Fitting a nanobody to a DUF433 protein

A surface that mixes charged and oily side chains poses an awkward problem. A binder gains by covering the nonpolar parts, but it pays for every charge that it cuts off from water without offering a partner. The largely helical site considered here, on a DUF433 domain-containing protein from a Poribacteria bacterium, is such a surface.

The target sequence is: MNLRDYFDFIDNENIRIHGHRVYVDNVLSNYLWGEGPDELQQRYPQISMEKIYATILYYLANKTEVDAYMARVEKGREERYQEWLQSVASNPEYIERRERLLKAREKWIIEGKASSSGAGEPDAATVST

The starting nanobody is: QVQLQESGGGLVQPGGSLRLSCAASGDLGSIRGIGWYRQAPGHQRELVAVKGFLDTTAYTESVKGRFTISRDNARKMVYLQMNSLKPEDTAVYYCNAAPNFAAALLGDEDNYWGQGTQVTVSS

Predicted complex (target, then binder):
């Protein structure tokens, strides 16, 4: 059995665990916050332990590819947030929040994450251009 | 529901170091941005550092190169290592968690916030 057979690759932002309506980014988000296989199975009791371990292995064996997938999903979440801000643009409270967001993006040091000795992956999170 | 608790604040001399801790609990899988804000007397709350979902990181310019945000997944902890501290770093420091990176950068009142921990840098 090929490891990729555990998943349905629907499009570049949507990978599901085969036979379930559970998306890989949701499972890995909890894994990245420290949930182990037993905790993940408790969260997703319909998913076998075999599929839980396959999801973790898929991430660990393909870290660069899966990190890129997770970044695309996160970009989509930020775009939907920006669309929501636009949909409420006439409300003074939400207009101020949108302006603060745009100013914060302009001021923050996106590439600065790499200036620390413990730097991870490059900062790619420009979600509201 | 997410709960955040800060610790590690205190009094330090200029040039000193301090590490702040934020213990997180609850539905953490819904959180896509977590980080630190600070508020000095007479000032608005300002971003210090935020860590996104996939280790994306942002720092305010005044702390870049001196402060490092990190995460310990096993302990569900987020840390702010503060080196080369200056009197202008004196503030109450707040842990903040949000459902997306943009909301964390905004510092929205509706995000999850801790109660704050005081950092005082003084001779």
């Amino acid at each position: 059995m090929n490891l990729r057979d555990y998943f349905d690759f629907i499009d570049n932002e949507n990978i599901r665990i085969h036979g379930h309506r559970v998306y890989v980014d949701n499972v890995l988000s909890n894994y990245l916050w420290g949930e182990g296989p037993d905790e993940l199975q408790q969260r997703y009791p319909q998913i076998s332990m075999e599929k839980i371990y396959a999801t973790i292995l898929y991430y660990l064996a393909n870290k660069t590819e899966v990190d890129a997938y997770m970044a695309r999903v996160e970009k989509g979440r930020e775009e939907r947030y920006q669309e929501w801000l636009q949909s409420v643009a006439s409300n003074p409270e939400y207009i101020e929040r949108r302006e603060r967001l745009l100013k914060a993006r302009e001021k923050w040091i996106i590439e600065g994450k790499a200036s620390s000795s413990g730097a991870g992956e490059p900062d790619a999170a420009t979600v509201s251009t | 529901q997410v709960q955040l608790q800060e610790s590690g604040g205190g009094l330090v001399q200029p040039g000193g170091s301090l590490r702040l801790s934020c213990a997180a609990s609850g539905d953490l899988g819904s959180i896509r941005g977590i980080g630190w804000y600070r508020q000095a007397p007479g000032h608005q709350r300002e971003l210090v550092a935020v860590k996104g979902f996939l280790d994306t990181t942002a720092y305010t310019e005044s702390v870049k190169g001196r402060f490092t945000i990190s995460r310990d997944n096993a302990r569900k902890m987020v840390y702010l290592q503060m080196n080369s501290l200056k009197p202008e770093d004196t503030a109450v420091y707040y842990c903040n968690a949000a459902p997306n990176f943009a909301a964390a950068l905004l510092g929205d009142e509706d995000n999850y916030w801790g109660q704050g921990t005081q950092v005082t840098v003084s001779s």

Residues are numbered sequentially along each chain, not by an antibody scheme. Each candidate makes one or more swaps in the running best, initially the starting nanobody, and is compared with it. All structures and binding effects here are computed, and it would take experiments to confirm them.

What do Asp55→Trp in CDR2 and Phe101→Leu in CDR3 do together? Predicted binding is about the same, so the starting design stays. Trp55 reaches the target's Ala71, where the aspartate had no steady partner. Leu101, however, only grazes the target's Glu78, giving up the phenylalanine's packing on Trp108 and its backbone hydrogen bonds to Glu74 and Glu78. Gains and losses may cancel as the pose shifts.

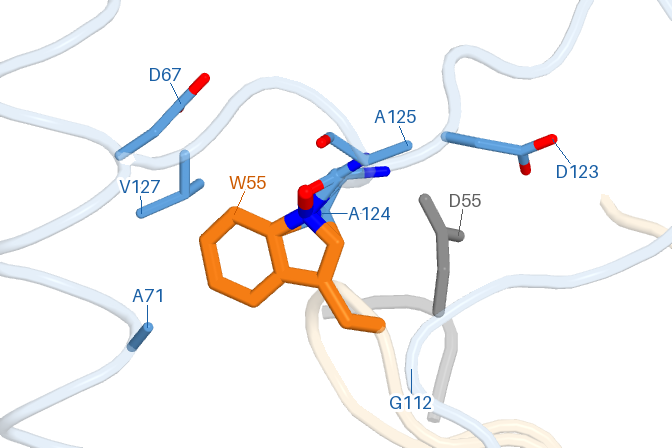
Asp55→Trp near target Asp67 and Ala71, with the old binder laid onto the new pose, the old side chain gray, the new one orange and target residues blue. Dashes in these pictures mark polar contacts in a single prediction; some don't hold up in repeat predictions, and the text doesn't count them.

How does Asn100→Val in CDR3 fare? It is predicted to improve binding. The asparagine rested against the target's Tyr81, and valine keeps that contact while also packing against Glu78. The pose adjusts, bringing the binder's Phe53 against the target's Leu32. A compact nonpolar side chain probably suits the tyrosine ring and the carbon stem of the glutamate better than an amide does. Val100 is carried forward.

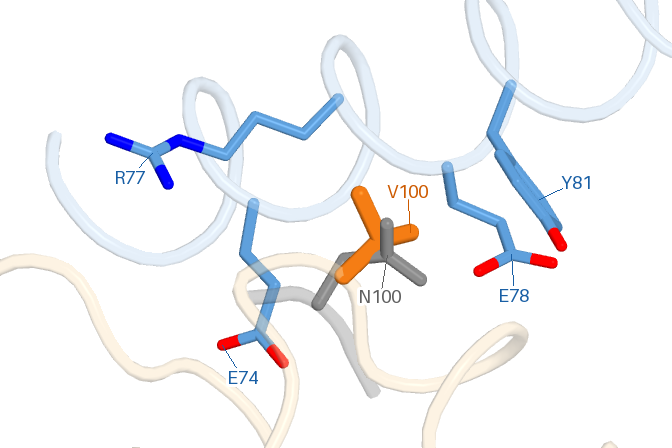
Asn100→Val beside target Glu74, Arg77, Glu78 and Tyr81.

What about Thr56→Lys in CDR2 with Ala102→Arg in CDR3? This candidate is predicted to leave binding essentially unchanged, and it is set aside. Arg102 retains the alanine's contacts with target Glu78, Tyr81 and Leu101, adding a salt bridge to Glu78 and a hydrogen bond to Gln82. Meanwhile, Lys56 loses the threonine's packing on target Trp108. That loss, or the cost of stripping water from the new polar partners, could offset the gains.

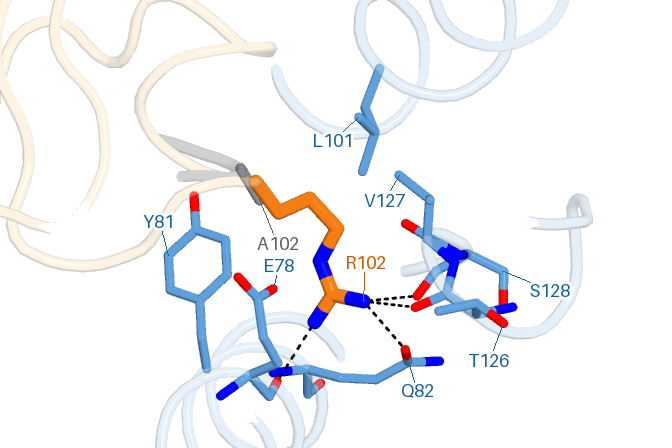
Ala102→Arg with target Glu78, Tyr81, Gln82 and Leu101.

Does Leu28→Ile in CDR1 make a difference? No real change in binding is predicted, and leucine stays. Although the pose shifts, both isomers lie against the target's Trp33 and form a backbone hydrogen bond with it. This contact seems indifferent to where the side chain branches.

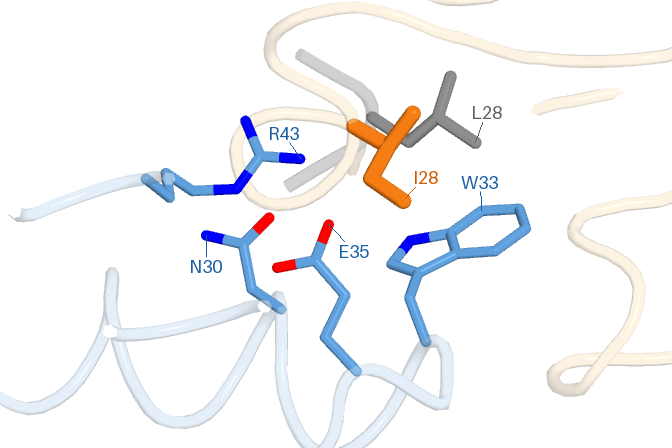
Leu28→Ile near target Asn30, Trp33, Glu35 and Arg43.

What follows from Asp55→Ser in CDR2 and Pro99→Asn in CDR3? Computed binding holds level, so neither is kept. Position 55 has no lasting target contact with either residue, and position 99 keeps its backbone hydrogen bond to the target's Arg77. In the shifted pose, the binder's Ser30 also gains a backbone bond to that arginine, without evident benefit.

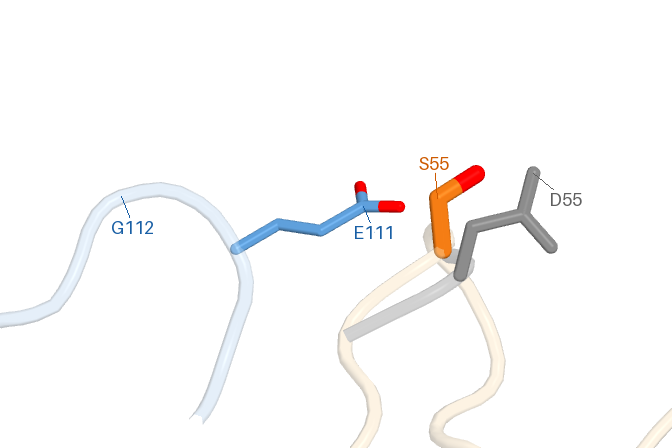
Asp55→Ser with target Glu111 and Gly112.

How does the nanobody respond to Gly29→Arg in CDR1 with Leu54→Pro and Tyr59→Phe in CDR2? The trio is predicted to impair binding severely and is dropped. No reliable pose emerges, leaving only the old contacts as clues. Gly29 made a backbone hydrogen bond to target Asn30, Leu54 sat against target Ala71, and Tyr59 hardly met the target. Arginine might crowd a close backbone approach, or proline might distort CDR2, but the effects cannot be separated.

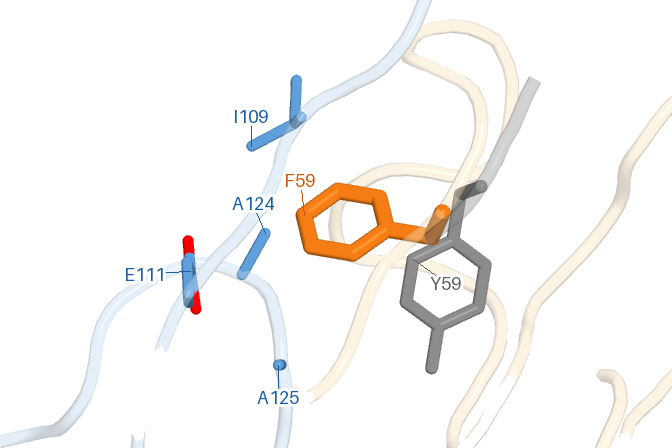
Tyr59→Phe with target Ile109, Glu111, Ala124 and Ala125.

What happens with a swap in each loop, Ile34→Met, Thr57→Glu and Leu106→Pro? Predicted binding is greatly impaired, and the running best stands. This candidate cannot be placed on the target with confidence. Previously, Ile34 leaned on target Trp33 and Thr57 brushed target Trp108, while Leu106 packed against target Tyr81, Arg100 and Leu101, with a backbone hydrogen bond to Arg100. Proline restricts the backbone and lacks an amide hydrogen, making it a plausible but unproven cause.

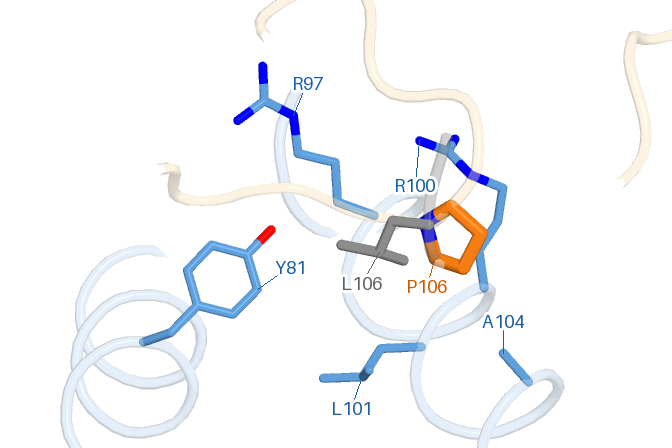
Leu106→Pro laid onto the earlier design's pose, near target Tyr81, Arg100 and Leu101.

What does Ala102→Ser in CDR3 do alone? It is predicted to impair binding sharply, so alanine stays. The alanine packed against the target's Tyr81 and Leu101 and made a backbone hydrogen bond to Glu78, whereas serine yields no dependable pose. Its hydroxyl may be stranded in nonpolar surroundings. The arginine tolerated earlier fits this reading, since its long carbon stem can pack there while carrying the charge out to a partner.

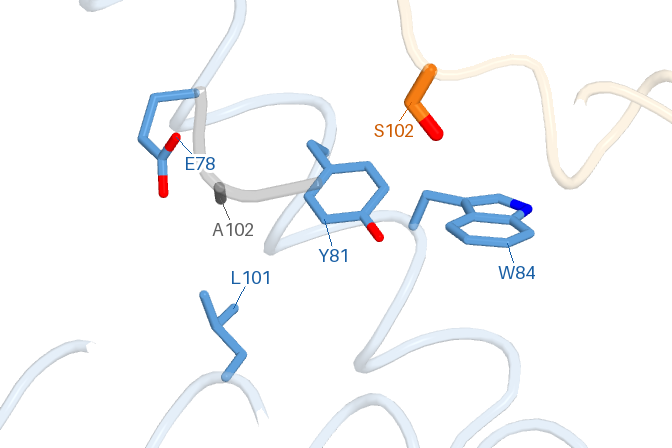
Ala102→Ser laid onto the earlier design's pose, among target Glu78, Tyr81, Trp84 and Leu101.

What comes of Ser30→Phe and Arg32→Trp in CDR1, together with Asp110→Tyr in CDR3? Binding is predicted to improve, and all three enter the running best. Arg32 had a salt bridge to target Asp25 and a hydrogen bond to target Ser29, but it sat close to the like charge of target Arg77. Tryptophan removes that repulsion and spreads across the target's Ser29, Met70, Val73, Glu74 and Arg77.

Phe30 makes a backbone hydrogen bond to target Arg77, which the serine only skimmed, while Tyr110 gives up a salt bridge to target Arg97. The shifted pose also adds backbone bonds from the binder's Gly29, Ile31 and Phe53. The broad tryptophan ring is an attractive explanation, though the result belongs to the whole set.

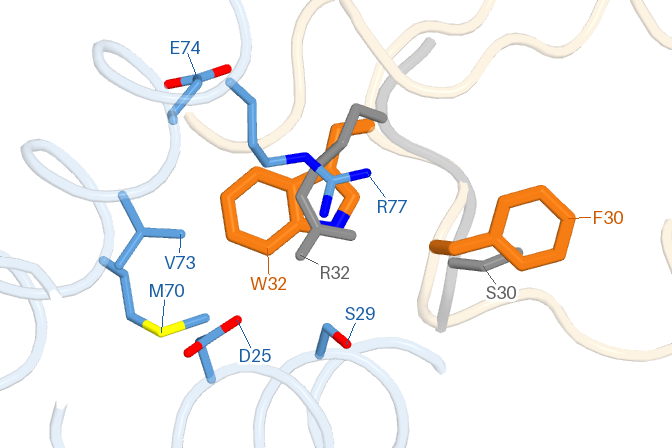
Arg32→Trp and Ser30→Phe with target Ser29, Met70, Val73, Glu74 and Arg77.

What if a stretch of CDR2 takes Thr57→Ser, Ala58→Ser and Tyr59→Ser? The prediction is heavily impaired binding, with no trustworthy pose, and the candidate is discarded. Ala58 had packed against the target's Trp108, while its two neighbours made only glancing contact. Such modest contacts do not readily explain so large a loss. The original side chains may help support the loop itself.

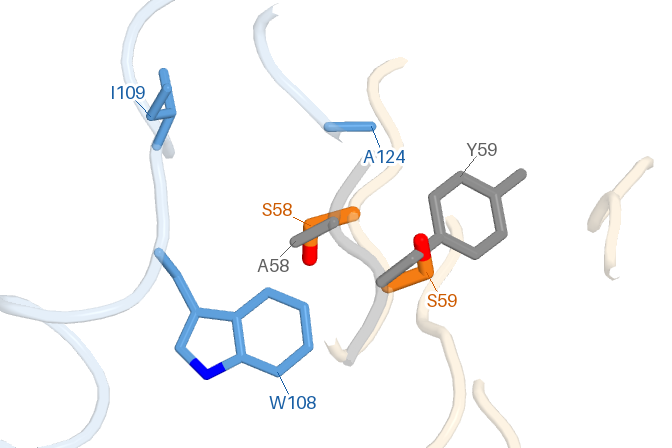
Ala58→Ser and Tyr59→Ser laid onto the earlier design's pose, near target Trp108 and Ile109.

How do Gly29→Glu and Ile31→Arg in CDR1 fare alongside Leu105→Asp in CDR3? They are predicted to impair binding badly, and none is retained. Gly29 had backbone hydrogen bonds to target Ser29 and Asn30, Ile31 had one to target Trp33, and Leu105 lay against target Ala104 and Trp108. The candidate has no convincing pose to inspect, but adding charges at close backbone contacts and an oily patch is likely to be costly.

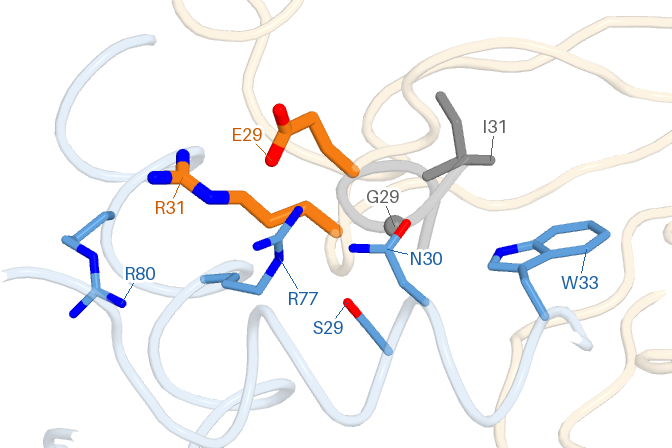
Ile31→Arg and Gly29→Glu laid onto the earlier design's pose, with target Ser29, Asn30, Trp33 and Arg77.

What is the effect of Trp32→Arg in CDR1, Thr56→Tyr in CDR2 and Val100→Thr in CDR3? Modelled binding is strongly impaired, so the running best is unchanged. Arg32 forms salt bridges with target Asp25 and Glu74, but it loses the packing on target Met70 and Val73 and again sits beside target Arg77. The pose moves, and the recently gained backbone bonds from binder Gly29, Ile31 and Phe53 disappear.

Thr100 keeps the valine's partners, though with a more polar surface, and Tyr56 meets target Gly112 and Pro122. The pattern suggests that salt bridges at position 32 are a poor substitute for the ring, although the other swaps may contribute.

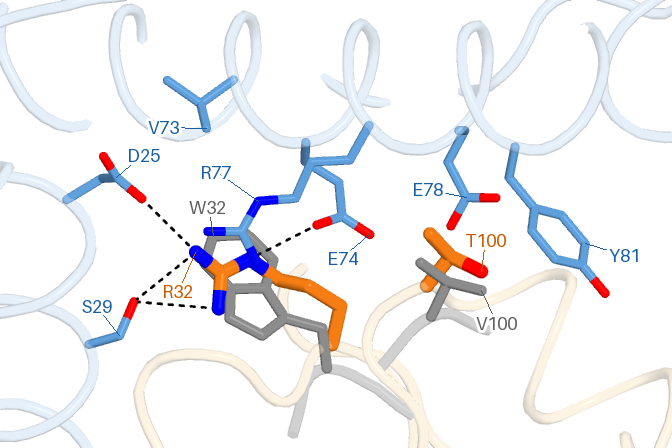
Trp32→Arg and Val100→Thr with target Asp25, Glu74, Arg77, Glu78 and Tyr81.

Where do Ile34→Met in CDR1 and Leu106→Arg in CDR3 lead? The pair is predicted to improve binding and joins the running best. Methionine packs against target Trp33, as isoleucine did. Position 106 leaves the target's Arg97, Arg100 and Leu101 to rest on its Leu85. In the new pose, the nanobody framework gains a salt bridge from Lys76 to target Glu39 and packing from Val78 on target Trp33, while shedding some other contacts, notably with target Trp108.

Neither swap can take sole credit. Still, Met34 also appeared in the candidate containing Glu57 and Pro106, and it now looks a less likely cause of that setback.

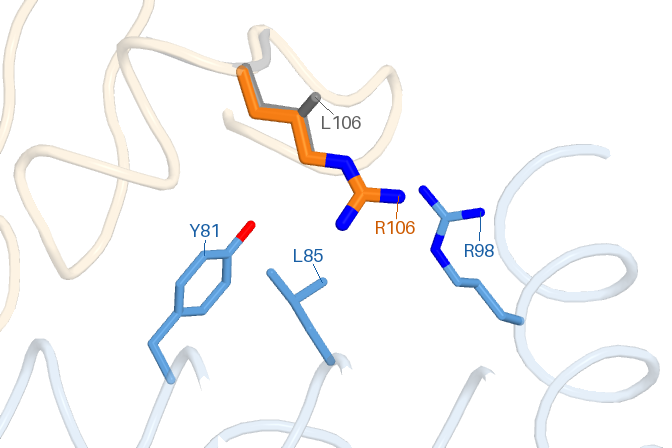
Leu106→Arg near target Tyr81, Leu85 and Arg98, with the old binder laid onto the new pose.

Does Asp108→Trp in CDR3 change anything? Expected binding stays much the same, and aspartate remains. The aspartate only brushed target Arg98, and tryptophan does no more with target Glu99 and Leu102. The binder's Tyr110 picks up packing on target Glu99, but the new framework contacts are lost. A large ring apparently offers little without a surface to settle against.

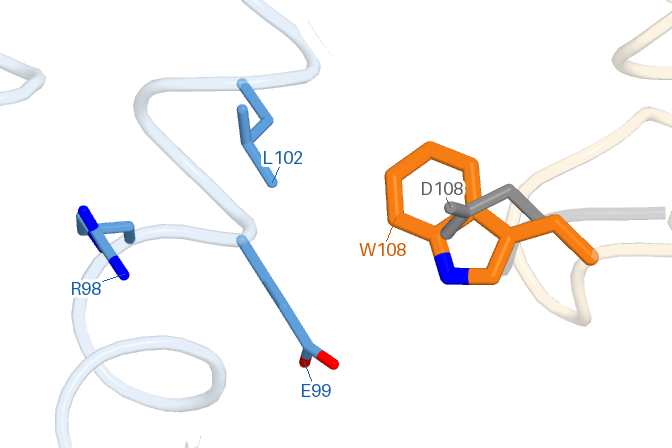
Asp108→Trp with target Arg98, Glu99 and Leu102.

What results from Trp32→Leu in CDR1, Gly52→Asp in CDR2 and Asp108→Glu in CDR3? This combination is predicted to impair binding greatly, gives no credible pose, and is not kept. Leucine probably cannot cover the whole patch beneath Trp32. Gly52 lay just within reach of target Glu74, so an aspartate there could also bring crowding and repulsion. Position 108 had little contact to lose, but no swap is tested alone here.

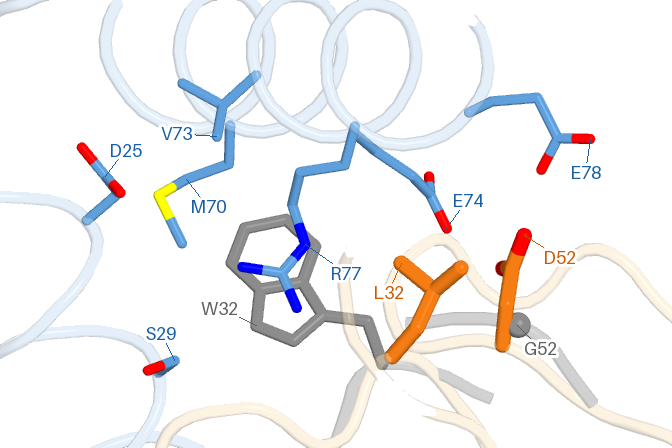
Trp32→Leu and Gly52→Asp laid onto the earlier design's pose, with target Met70, Val73, Glu74 and Arg77.

The overall best design carries Ser30→Phe, Arg32→Trp, Ile34→Met, Asn100→Val, Leu106→Arg and Asp110→Tyr. It is predicted to bind far better than the starting nanobody, and its interface is modelled with confidence.

Its sequence is: QVQLQESGGGLVQPGGSLRLSCAASGDLGFIWGMGWYRQAPGHQRELVAVKGFLDTTAYTESVKGRFTISRDNARKMVYLQMNSLKPEDTAVYYCNAAPVFAAALRGDEYNYWGQGTQVTVSS

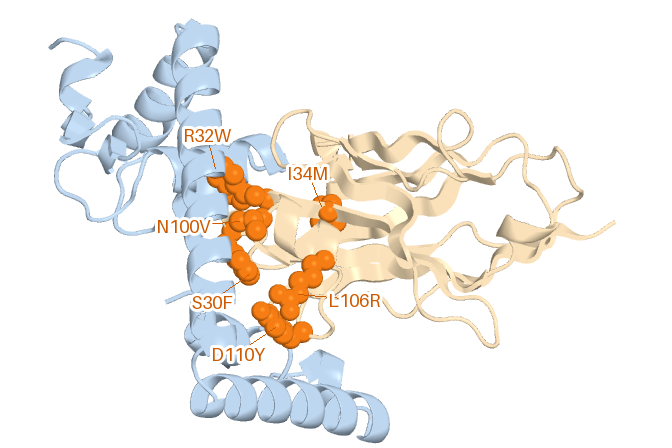
The final complex, with the target pale blue, the binder pale orange and the side chains that differ from the start as orange spheres.

What does this target want from a binder? The predictions favor a CDR1 that fits closely around the target's Trp33, with nonpolar side chains at binder positions 28, 31 and 34 and glycine retained at 29. They favor a broad aromatic ring at position 32, covering the target's Met70 and Val73 with the binder's Phe53 nearby. In CDR3, they favor nonpolar contact with the target's Tyr81, supplied by valine at 100 and alanine at 102. Backbone hydrogen bonds accompany this packing, as do salt bridges from binder Asp27 to target Arg43 and from binder Lys76 to target Glu39.

The clearest thing to avoid in these predictions is serine at binder position 102. With less certainty, because the swaps came in groups, they also disfavor arginine or leucine at 32, charges at 29, 31, 52 and 105, proline at 54 or 106, and a run of serines from 57 to 59. Extra bulk at 55 or 108 shows no predicted benefit, so large side chains seem best spent where the target offers a surface to match.